# Mutating a minibinder against a DUF3800 domain-containing protein

The target is a DUF3800 domain-containing protein from the Microgenomates group, possibly a single domain of it. The binding site comprises a helix, a neighboring β-strand and the loop joining them.

Target sequence: MHIFLDESGTLTKSDGTYFIVGSFTVGDPRRIAKAFRKWQQNKFPRRLKRESEVKFNNTSLDDILRFKTLQLLVKQDIRIFYTFLKKRNIPEEYMKKGKVVETGLLYAEVVASTLELYPTPSENEFRVIRDQRTLKGVNVKRFGEILTVRLLPNLPAKVLFQVQAVDSTTSPLVQVADWICGALARYREEKPFGEEFYSVLKGNIVEEKELFSDKWTKLLKE

Starting binder sequence: ETPLQRRRRLRRAAVAAGLQEIREANGEGDDDSEEADRIYTKMVRADFDERDPRRVRLRVTYELNN

This is the structural model for those sequences.
């Protein structure tokens, strides 16, 4: 199983209410990669047709084109698994003096929670491909080992496990993950076209989960 | 604790211990080079004993990034 993963938002800045980790798997990765590149070449504005990567939030795109691009992607039989959290709900164990300080551990927790949404693979392979530029200041050296310790106990007795960081400019599939995350963020942040984007993706969302939603309920003693 | 929760907890400890042994055998500290991560991807093959969750065979290999 190959899983392509990205995030939207930041853990350390007040740039929105939510932090989102989105992921997908697909039966034919080469087919979706070709379809996405062909669509970019045929439908994007001229200056974007030859770019190595066009981010979902690129200001030269309009939301009607974003909507149509998402429609193309869901036709490729993608299966979406994602988590989201409200930044105010981040557990105190990750924080000092009201600021997130354990960013690498928190990110690893969110990614592990997202990957735990996936069913046990029938094949003996579990490969996660992510954008290497995802978080500034995260200790990426230990990230793969943290996920390995967390996920291997839940996988088949004989398994190959891999977490790979790639340059998104070289991976159309990681770029598709960026688009999924961008669309989900528009929806969760209640931004323009967010409901329309979500309506396109909804039929392909297998699992969605809010993390830490019970933090304040547990703190109340009634 | 359910039997499934106990199995997962014991397997987690076995994986953590096994990875630590491999790092120490290779002379690696807790700190990996970012340059190595650009060139190679770390792969972990696991073979858990289905009768004893404390036992796992781990093989760590590195695959060249393209």
């Amino acid at each position: 199983m190959h899983i392509f993963l990205d995030e939207s938002g930041t853990l350390t800045k007040s740039d929105g209410t939510y932090f989102i980790v989105g992921s997908f798997t697909v039966g034919d990765p080469r087919r979706i990669a070709k379809a996405f590149r062909k669509w970019q070449q045929n439908k994007f504005p001229r200056r974007l047709k030859r770019e190595s990567e066009v981010k979902f939030n690129n200001t030269s795109l309009d939301d009607i084109l974003r909507f149509k691009t998402l429609q193309l992607l869901v036709k490729q039989d993608i299966r979406i698994f994602y988590t989201f959290l409200k930044k105010r709900n981040i557990p105190e164990e990750y924080m000092k003096k009201g600021k997130v300080v354990e960013t690498g551990l928190l990110y690893a927790e969110v990614v592990a929670s997202t990957l735990e949404l996936y069913p046990t693979p029938s094949e003996n392979e579990f490969r996660v491909i992510r954008d290497q530029r995802t978080l500034k200041g995260v200790n990426v050296k230990r990230f793969g080992e943290i996920l390995t310790v967390r996920l291997l106990p839940n996988l088949p007795a004989k398994v190959l496990f891999q977490v790979q960081a790639v340059d998104s400019t070289t991976s159309p599939l990681v770029q598709v993950a960026d688009w999924i995350c961008g669309a989900l963020a528009r929806y969760r942040e209640e931004k323009p076209f967010g409901e329309e984007f979500y309506s396109v993706l909804k039929g392909n969302i297998v699992e969605e989960k809010e993390l830490f939603s019970d933090k304040w309920t547990k703190l109340l003693k009634e | 604790e359910t039997p499934l929760q106990r199995r997962r907890r014991l397997r987690r400890a076995a994986v953590a211990a096994g990875l630590q042994e491999i790092r120490e055998a290779n002379g690696e500290g807790d700190d990996d080079s970012e340059e190595a991560d650009r060139i190679y991807t770390k792969m972990v093959r696991a073979d858990f004993d289905e009768r004893d969750p404390r036992r796992v065979r781990l093989r760590v290999t590195y695959e060249l990034n393209n």

The 66-residue binder lays its first helix against the target helix around Thr148, Val149 and Leu152, and pairs its first strand with the target strand around Val159 and Phe161. Every residue named here with a number above 100 belongs to the target, and the rest belong to the binder.

All structures and outcomes are inferred from a computer model of the interface, not measured. Each step mutates the running best, initially the starting binder, and is compared with it.

## 1. p.Ala46Met

Ala46, on the binder's first strand, rests against target Leu152 and forms a backbone hydrogen bond with Val159. Replacing it with methionine is predicted to diminish binding sharply, so the starting binder remains the running best. No reliable bound arrangement emerges. Methionine is hydrophobic like alanine but much longer, and probably cannot fit while the strands stay paired.

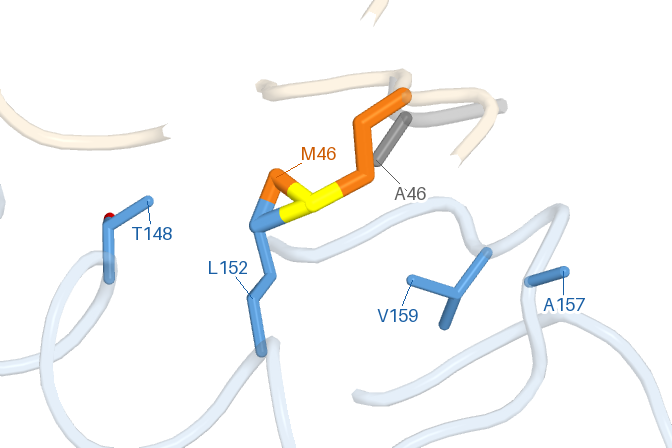
Binder p.Ala46Met beside target Thr148, Leu152, Ala157 and Val159, with the old side chain gray, the new one orange and target residues blue, as in every close-up. Only one of the repeated predictions is pictured each time, with dashes for its possible hydrogen bonds; a bond that most other predictions lack is treated as absent in the text.

## 2. p.Val15Lys and p.Ala46Met

The same methionine now accompanies a lysine in place of Val15, a helix residue touching target Thr148, Val149 and Leu152. The pair greatly underperforms in silico and is discarded. Again, the model cannot place the binder with confidence. Burying a charge in this largely nonpolar patch should be costly, but Met46 alone has the same effect, so the lysine's share is unknown.

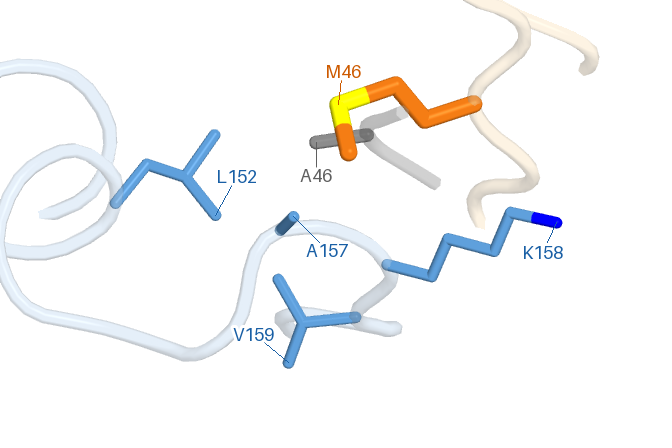
p.Ala46Met, superimposed on the earlier design's pose, with target Leu152, Ala157, Lys158 and Val159.

## 3. p.Met43Gln

Met43, on the first strand, lies across target Leu160 and Gln162. With glutamine there, predicted binding is essentially unchanged, and the running best stands. Gln43 keeps only the Leu160 contact, while binder Lys42 trades its salt bridge to Glu145 for packing on Gly144. This position appears to tolerate a polar side chain of similar length.

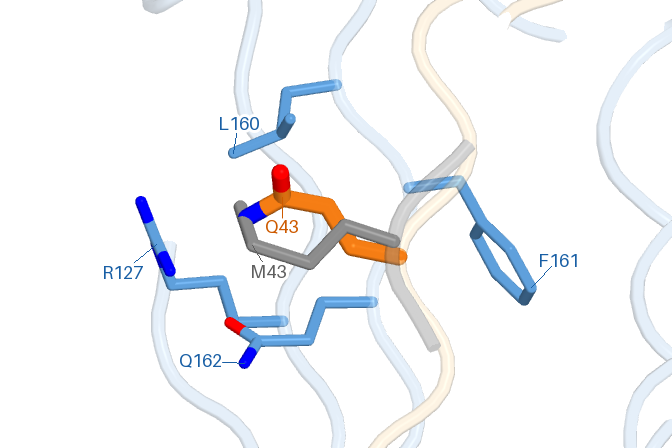
p.Met43Gln near target Arg127, Leu160, Phe161 and Gln162.

## 4. p.Tyr40Asn and p.Met43Gln

Here glutamine replaces Met43 again, and asparagine replaces Tyr40, a strand residue with no consistent target contact. The combination is expected to enhance affinity and becomes the running best.

Asn40 forms a backbone hydrogen bond with target Ala165, extending the strand pairing. Gln43 touches Leu160 and now hydrogen-bonds to Gln162, and binder Lys42 makes the same trade as before. Since Gln43 alone is neutral, the gain probably comes from Asn40, alone or in cooperation with it. The Ala165 bond uses main-chain atoms, so asparagine may help by letting the backbone settle.

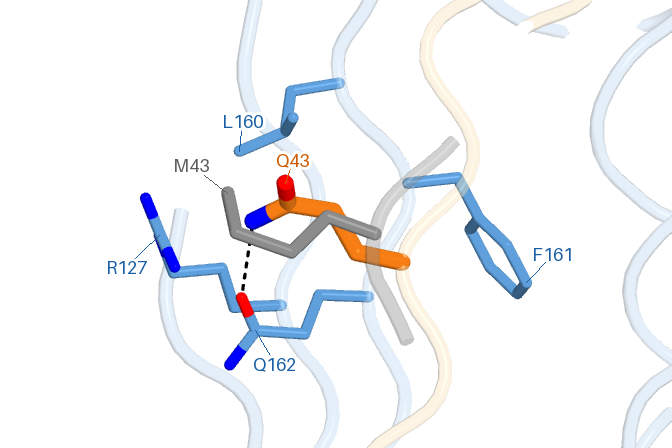
p.Met43Gln with target Arg127, Leu160, Phe161 and Gln162.

## 5. p.Phe48Tyr and p.Tyr62Phe

One aromatic ring gains a hydroxyl and another loses one. Binder Phe48 sits against target Leu152 and Ala157, bonding to the latter through its backbone, while Tyr62 on the second strand touches Lys141. The exchange is computed to be unfavorable and is not kept.

Tyr48 hydrogen-bonds to the Leu152 backbone and still touches Ala157, but loses the Leu152 packing and the backbone bond to Ala157. Phe62 has no stable contact. The whole binder shifts, breaking the Asn40 bond to Ala165 and a salt bridge from binder Glu28 to Lys141. The new hydroxyl may pull it out of position, though this step cannot separate the mutations.

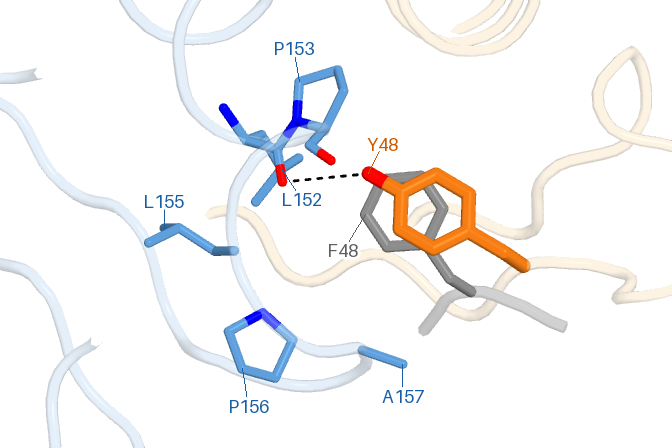
p.Phe48Tyr among target Leu152, Pro153, Leu155, Pro156 and Ala157.

## 6. p.Leu19His

In the running best, helix residue Leu19 leans on target Glu145 and Thr148. Histidine here is expected to reduce affinity severely and is rejected. The variant has no dependable docking position. A rigid, polar ring is presumably a poor substitute for an aliphatic side chain between the two helices.

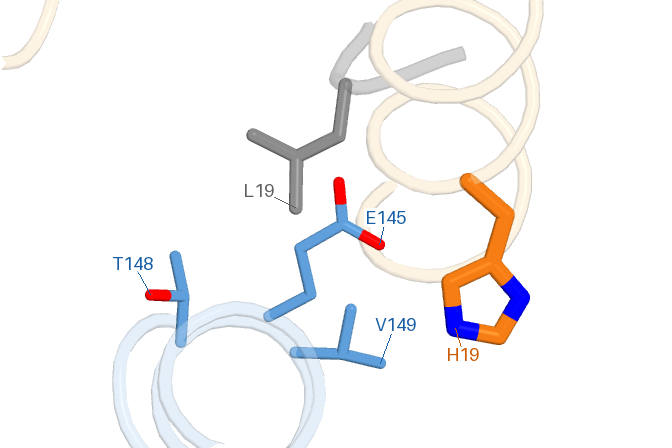
p.Leu19His, overlaid on the earlier design's pose, near target Glu145, Thr148 and Val149.

## 7. p.Phe48Leu

Leucine offers a smaller hydrophobic alternative to binder Phe48 against target Leu152 and Ala157. This variant underperforms in silico, leaving the running best in place. Leu48 retains the packing and the backbone bond, and binder Gln43 adds packing on Gln162, so the contacts do not explain the decline. Perhaps the broad phenyl ring fills the space better.

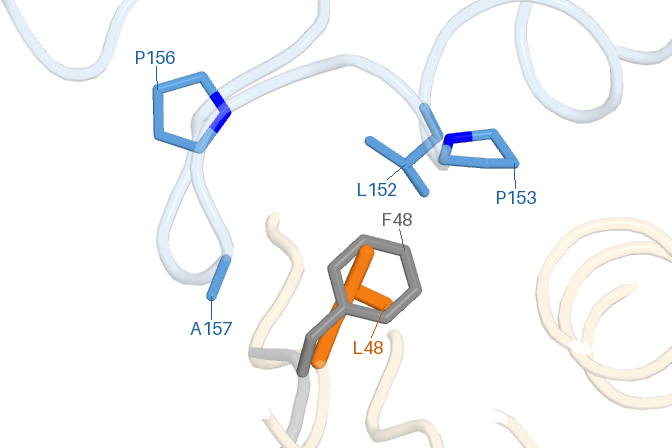
p.Phe48Leu beside target Leu152, Pro153, Pro156 and Ala157.

## 8. p.Gln43Tyr and p.Ala46Ser

Both mutations fall on the first strand, where Gln43 touches target Leu160 and bonds to Gln162, and Ala46 meets Leu152 and pairs with Val159. Together they are computed to be strongly unfavorable, and neither is retained.

Tyr43 and Ser46 still touch Leu160 and Leu152, respectively, but the bonds to Gln162 and Val159 disappear. So does the backbone bond from binder Lys42 to Val163, and new contacts from binder Ala36 to Asn139 and Lys141 evidently do not compensate. The strand pairing seems to loosen, whether from the bulky ring, the serine hydroxyl in a nonpolar spot, or both.

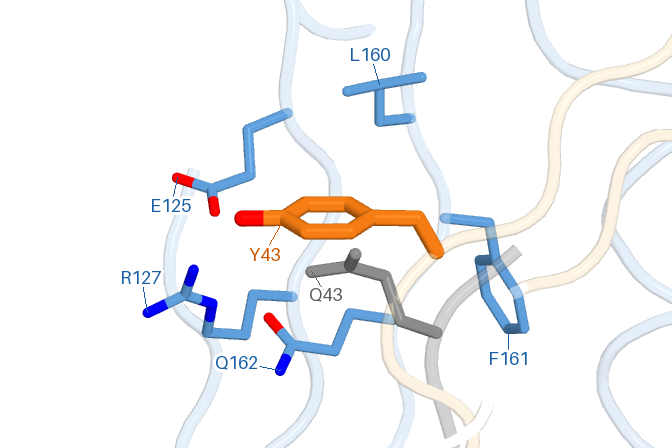
p.Gln43Tyr with target Glu125, Arg127, Leu160, Phe161 and Gln162.

## 9. p.Arg8Val and p.Arg23Glu

On the binder helix, Arg8 touches target Pro153 and Asn154 and hydrogen-bonds to the latter, while Arg23 forms a salt bridge with Glu145. Substituting valine and glutamate makes little difference in silico, so the running best keeps its arginines.

Val8 touches only Asn154. Glu23 sits near the like-charged Glu145 but finds a salt bridge with Lys141. With both charges available on this part of the target, switching partners may offset the loss.

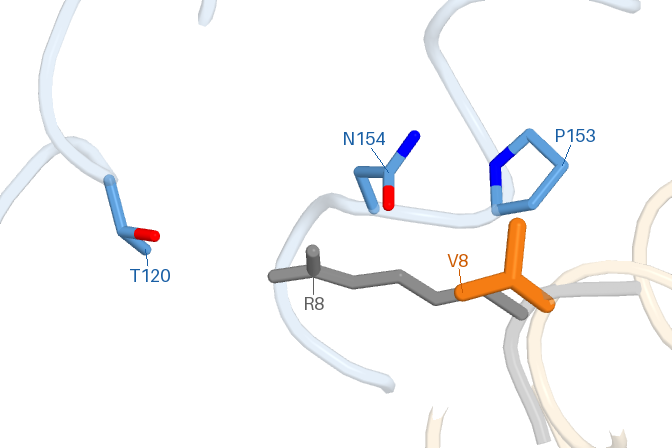
p.Arg8Val near target Thr120, Pro153 and Asn154.

## 10. p.Arg11Val

Arg11, also on the binder helix, lies against target Pro153. A steep drop in affinity is predicted when valine takes its place, and the mutation is dropped. The model finds no convincing complex. Arginine's long aliphatic stem may cover the proline in a way valine cannot, and β-branched valine is also less suited to helices.

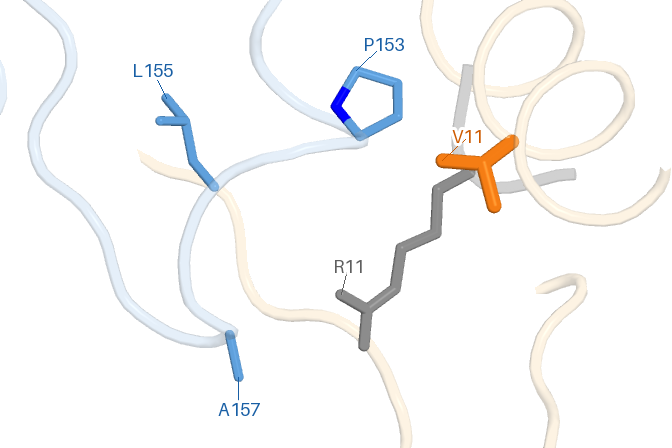
p.Arg11Val with target Pro153, Leu155 and Ala157.

## 11. p.Arg8His and p.Gln43Phe

Rings replace binder Arg8, which meets target Pro153 and Asn154, and Gln43, which meets Leu160 and Gln162. The result underperforms by a wide margin in silico and is set aside.

His8 keeps the Asn154 contact and hydrogen bond but leaves Pro153. Phe43 packs against Arg127, Leu160 and Gln162, yet cannot hydrogen-bond through its side chain. Elsewhere, binder Val44 and Phe48 gain packing, but Val15 leaves Leu152 and Asn40 loses its bond to Ala165. As in step 8, an aromatic at 43 coincides with weaker strand pairing, although neither step tests it alone.

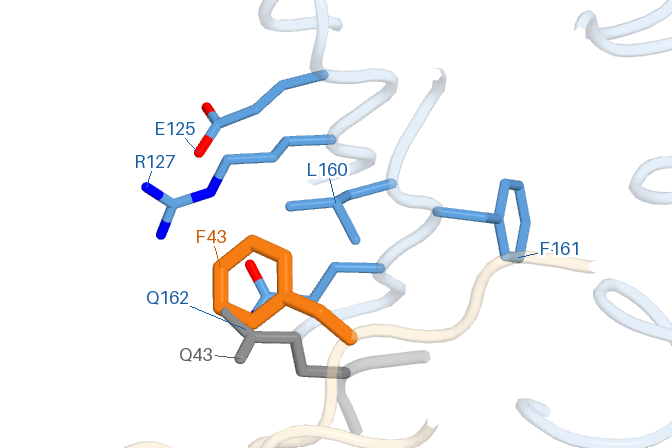
p.Gln43Phe beside target Glu125, Arg127, Leu160, Phe161 and Gln162.

## 12. p.Ala46Glu

Glutamate replaces the binder alanine that touches target Leu152 and pairs with Val159. It is predicted to diminish binding drastically and is not adopted. No trustworthy binding mode remains. Glutamate probably shares methionine's size problem while also bringing a charge into nonpolar surroundings.

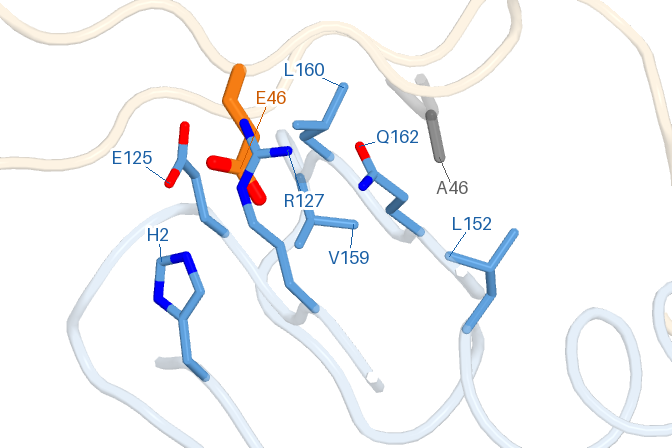
p.Ala46Glu, superimposed on the earlier design's pose, with target residues including Leu152, Val159 and Leu160.

## 13. p.Arg23Tyr and p.Phe48Ala

Tyrosine replaces binder Arg23, the salt-bridge partner of target Glu145, and alanine replaces Phe48 against Leu152 and Ala157. The computed effect is highly unfavorable, and the running best is unchanged. The binder's placement becomes uncertain. Given the decline with Leu48, losing the phenyl ring is a plausible cause, but Tyr23 may contribute.

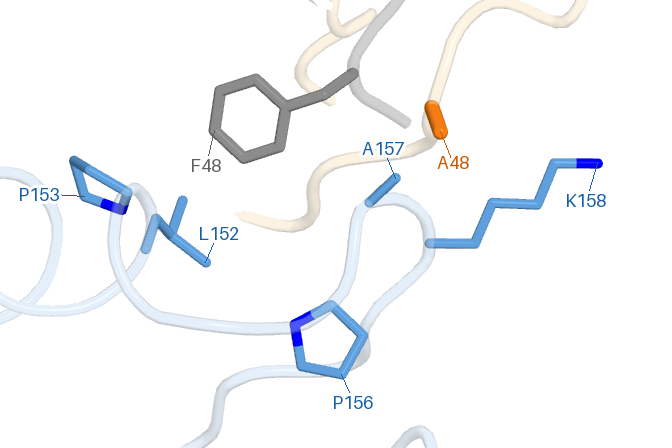
p.Phe48Ala, overlaid on the earlier design's pose, near target Leu152, Pro153, Pro156, Ala157 and Lys158.

## 14. p.Phe48Asp

This time binder Phe48, still facing target Leu152 and Ala157, changes alone, to aspartate. Affinity is expected to fall substantially, so phenylalanine stays. The model offers no credible docked structure. A short, charged side chain likely leaves the hydrophobic patch uncovered and is costly to strip of water.

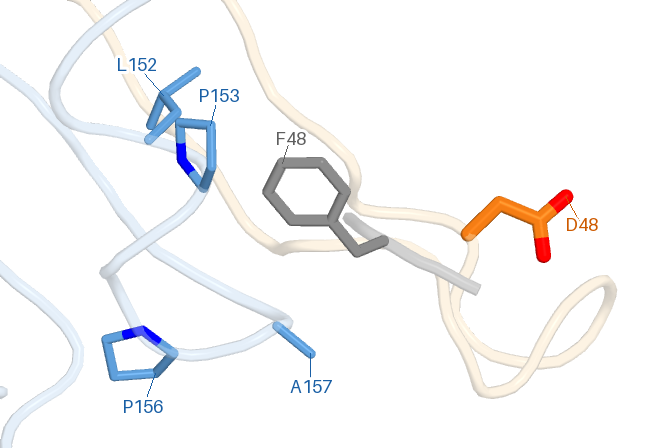
p.Phe48Asp, superimposed on the earlier design's pose, with target Leu152, Pro153, Pro156 and Ala157.

## 15. p.Ala46Pro

Proline takes over from binder Ala46, beside target Leu152 and opposite Val159. The variant heavily underperforms in silico and is abandoned. Its position on the target cannot be resolved. Proline lacks an amide hydrogen and restricts the backbone, both of which probably disrupt pairing with Val159.

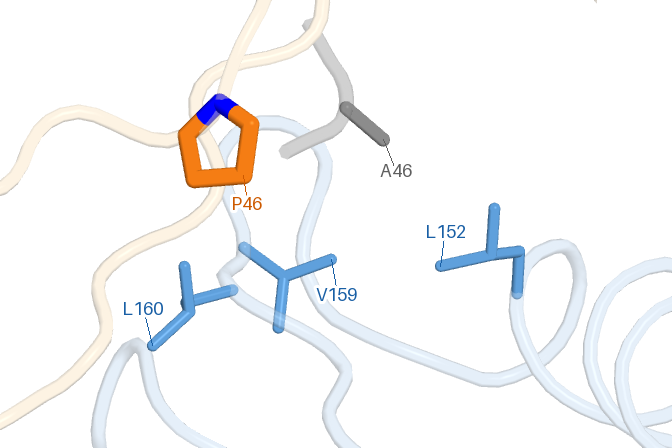
p.Ala46Pro, overlaid on the earlier design's pose, beside target Leu152, Val159 and Leu160.

## 16. p.Ala16Val

Ala16, on the binder helix, touches target Val149. Enlarging it to valine is predicted to boost binding, making this the running best. Val16 meets the same residue, and binder Arg12 is no longer close to the like-charged Arg150. Fuller hydrophobic packing and reduced repulsion could both contribute.

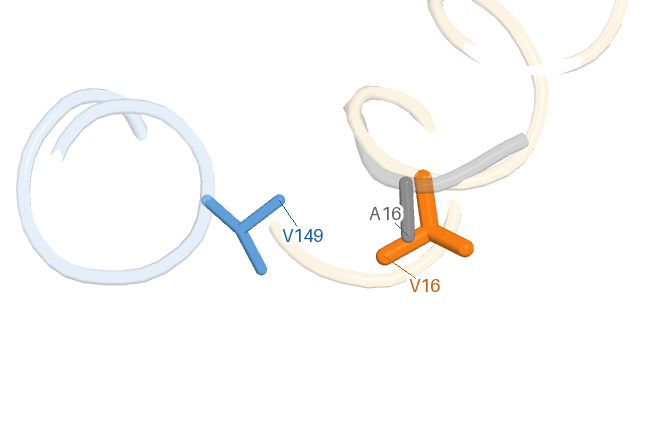
p.Ala16Val next to target Val149.

## 17. p.Lys42Met and p.Glu63Ile

Two charged binder residues become hydrophobic. Lys42 touches target Gly144 and pairs with Val163 through its backbone, whereas Glu63 on the second strand has no lasting target contact. The double mutant outperforms the running best in silico and replaces it.

Met42 preserves lysine's contacts and adds packing on Glu145. Binder Tyr62 gains a hydrogen bond to Glu145, while Arg8 loses touch with Pro153. Methionine may suit the space against the target helix better than a lysine that had already lost its salt bridge. Ile63 makes no steady contact but could stabilize its own strand, so the credit cannot be divided.

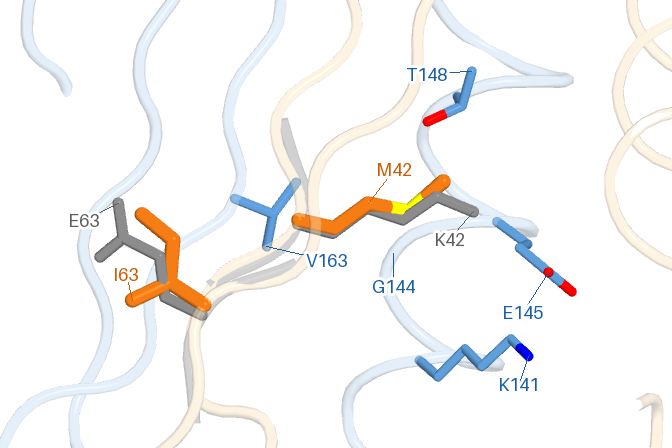
p.Lys42Met and p.Glu63Ile with target Lys141, Gly144, Glu145, Thr148 and Val163.

## 18. p.Asp31Asn and p.Tyr62Phe

Binder Asp31, in a loop, has a backbone hydrogen bond with target Asn139, and Tyr62 touches Lys141 and bonds to Glu145. With asparagine and phenylalanine in their places, expected affinity holds about level, and the running best is retained.

Asn31 keeps the backbone bond, and Phe62 still touches Lys141 but loses the Glu145 bond. That bond therefore seems dispensable here, which also points tentatively to Tyr48 as the trouble in step 5.

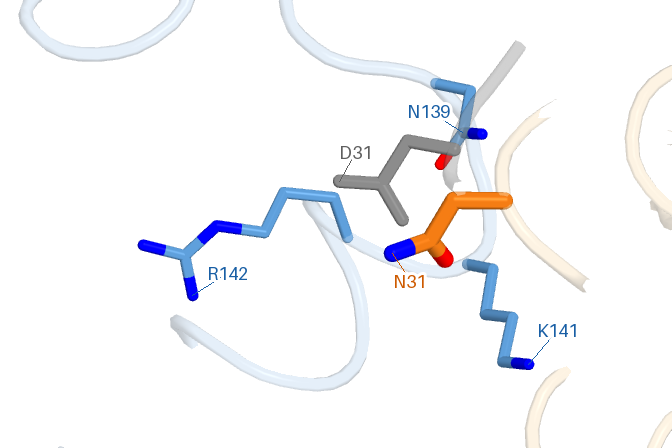
p.Asp31Asn near target Asn139, Lys141 and Arg142.

## What this target wants from a binder

The overall best is the design from step 17, carrying p.Ala16Val, p.Tyr40Asn, p.Lys42Met, p.Met43Gln and p.Glu63Ile. It far outperforms the starting binder in silico, with a confidently modelled interface.

Final binder sequence: ETPLQRRRRLRRAAVVAGLQEIREANGEGDDDSEEADRINTMQVRADFDERDPRRVRLRVTYILNN

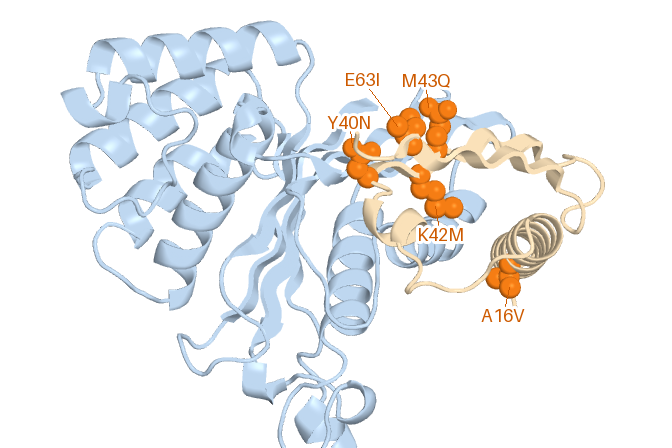
The final complex, with the target pale blue, the binder pale orange and side chains that differ from the start as orange spheres.

The predictions favor an extended strand pairing, with binder positions 40, 42, 44, 46 and 48 bonded through their backbones to target Ala165, Val163, Phe161, Val159 and Ala157. Along this strand, they prefer small, nonpolar alanine at 46 and phenylalanine at 48, both against Leu152. Position 43 accepts flexible methionine or glutamine. Asn40 and Met42 belong to the favored design, though each arrived with a partner mutation.

On the binder helix, the predictions favor valine at 16 against target Val149, leucine over histidine at 19, and long-stemmed arginine at 11 against Pro153. Val15 also covers the hydrophobic patch, but was never changed alone. Polar contacts from positions 8, 23 and 62 appear more negotiable.

The modelled results argue against bulk, charge or proline at 46, smaller or charged residues at 48, and, less certainly, tyrosine at 48 or aromatics at 43. Extra side-chain contacts do not appear to repay the loss of strand pairing.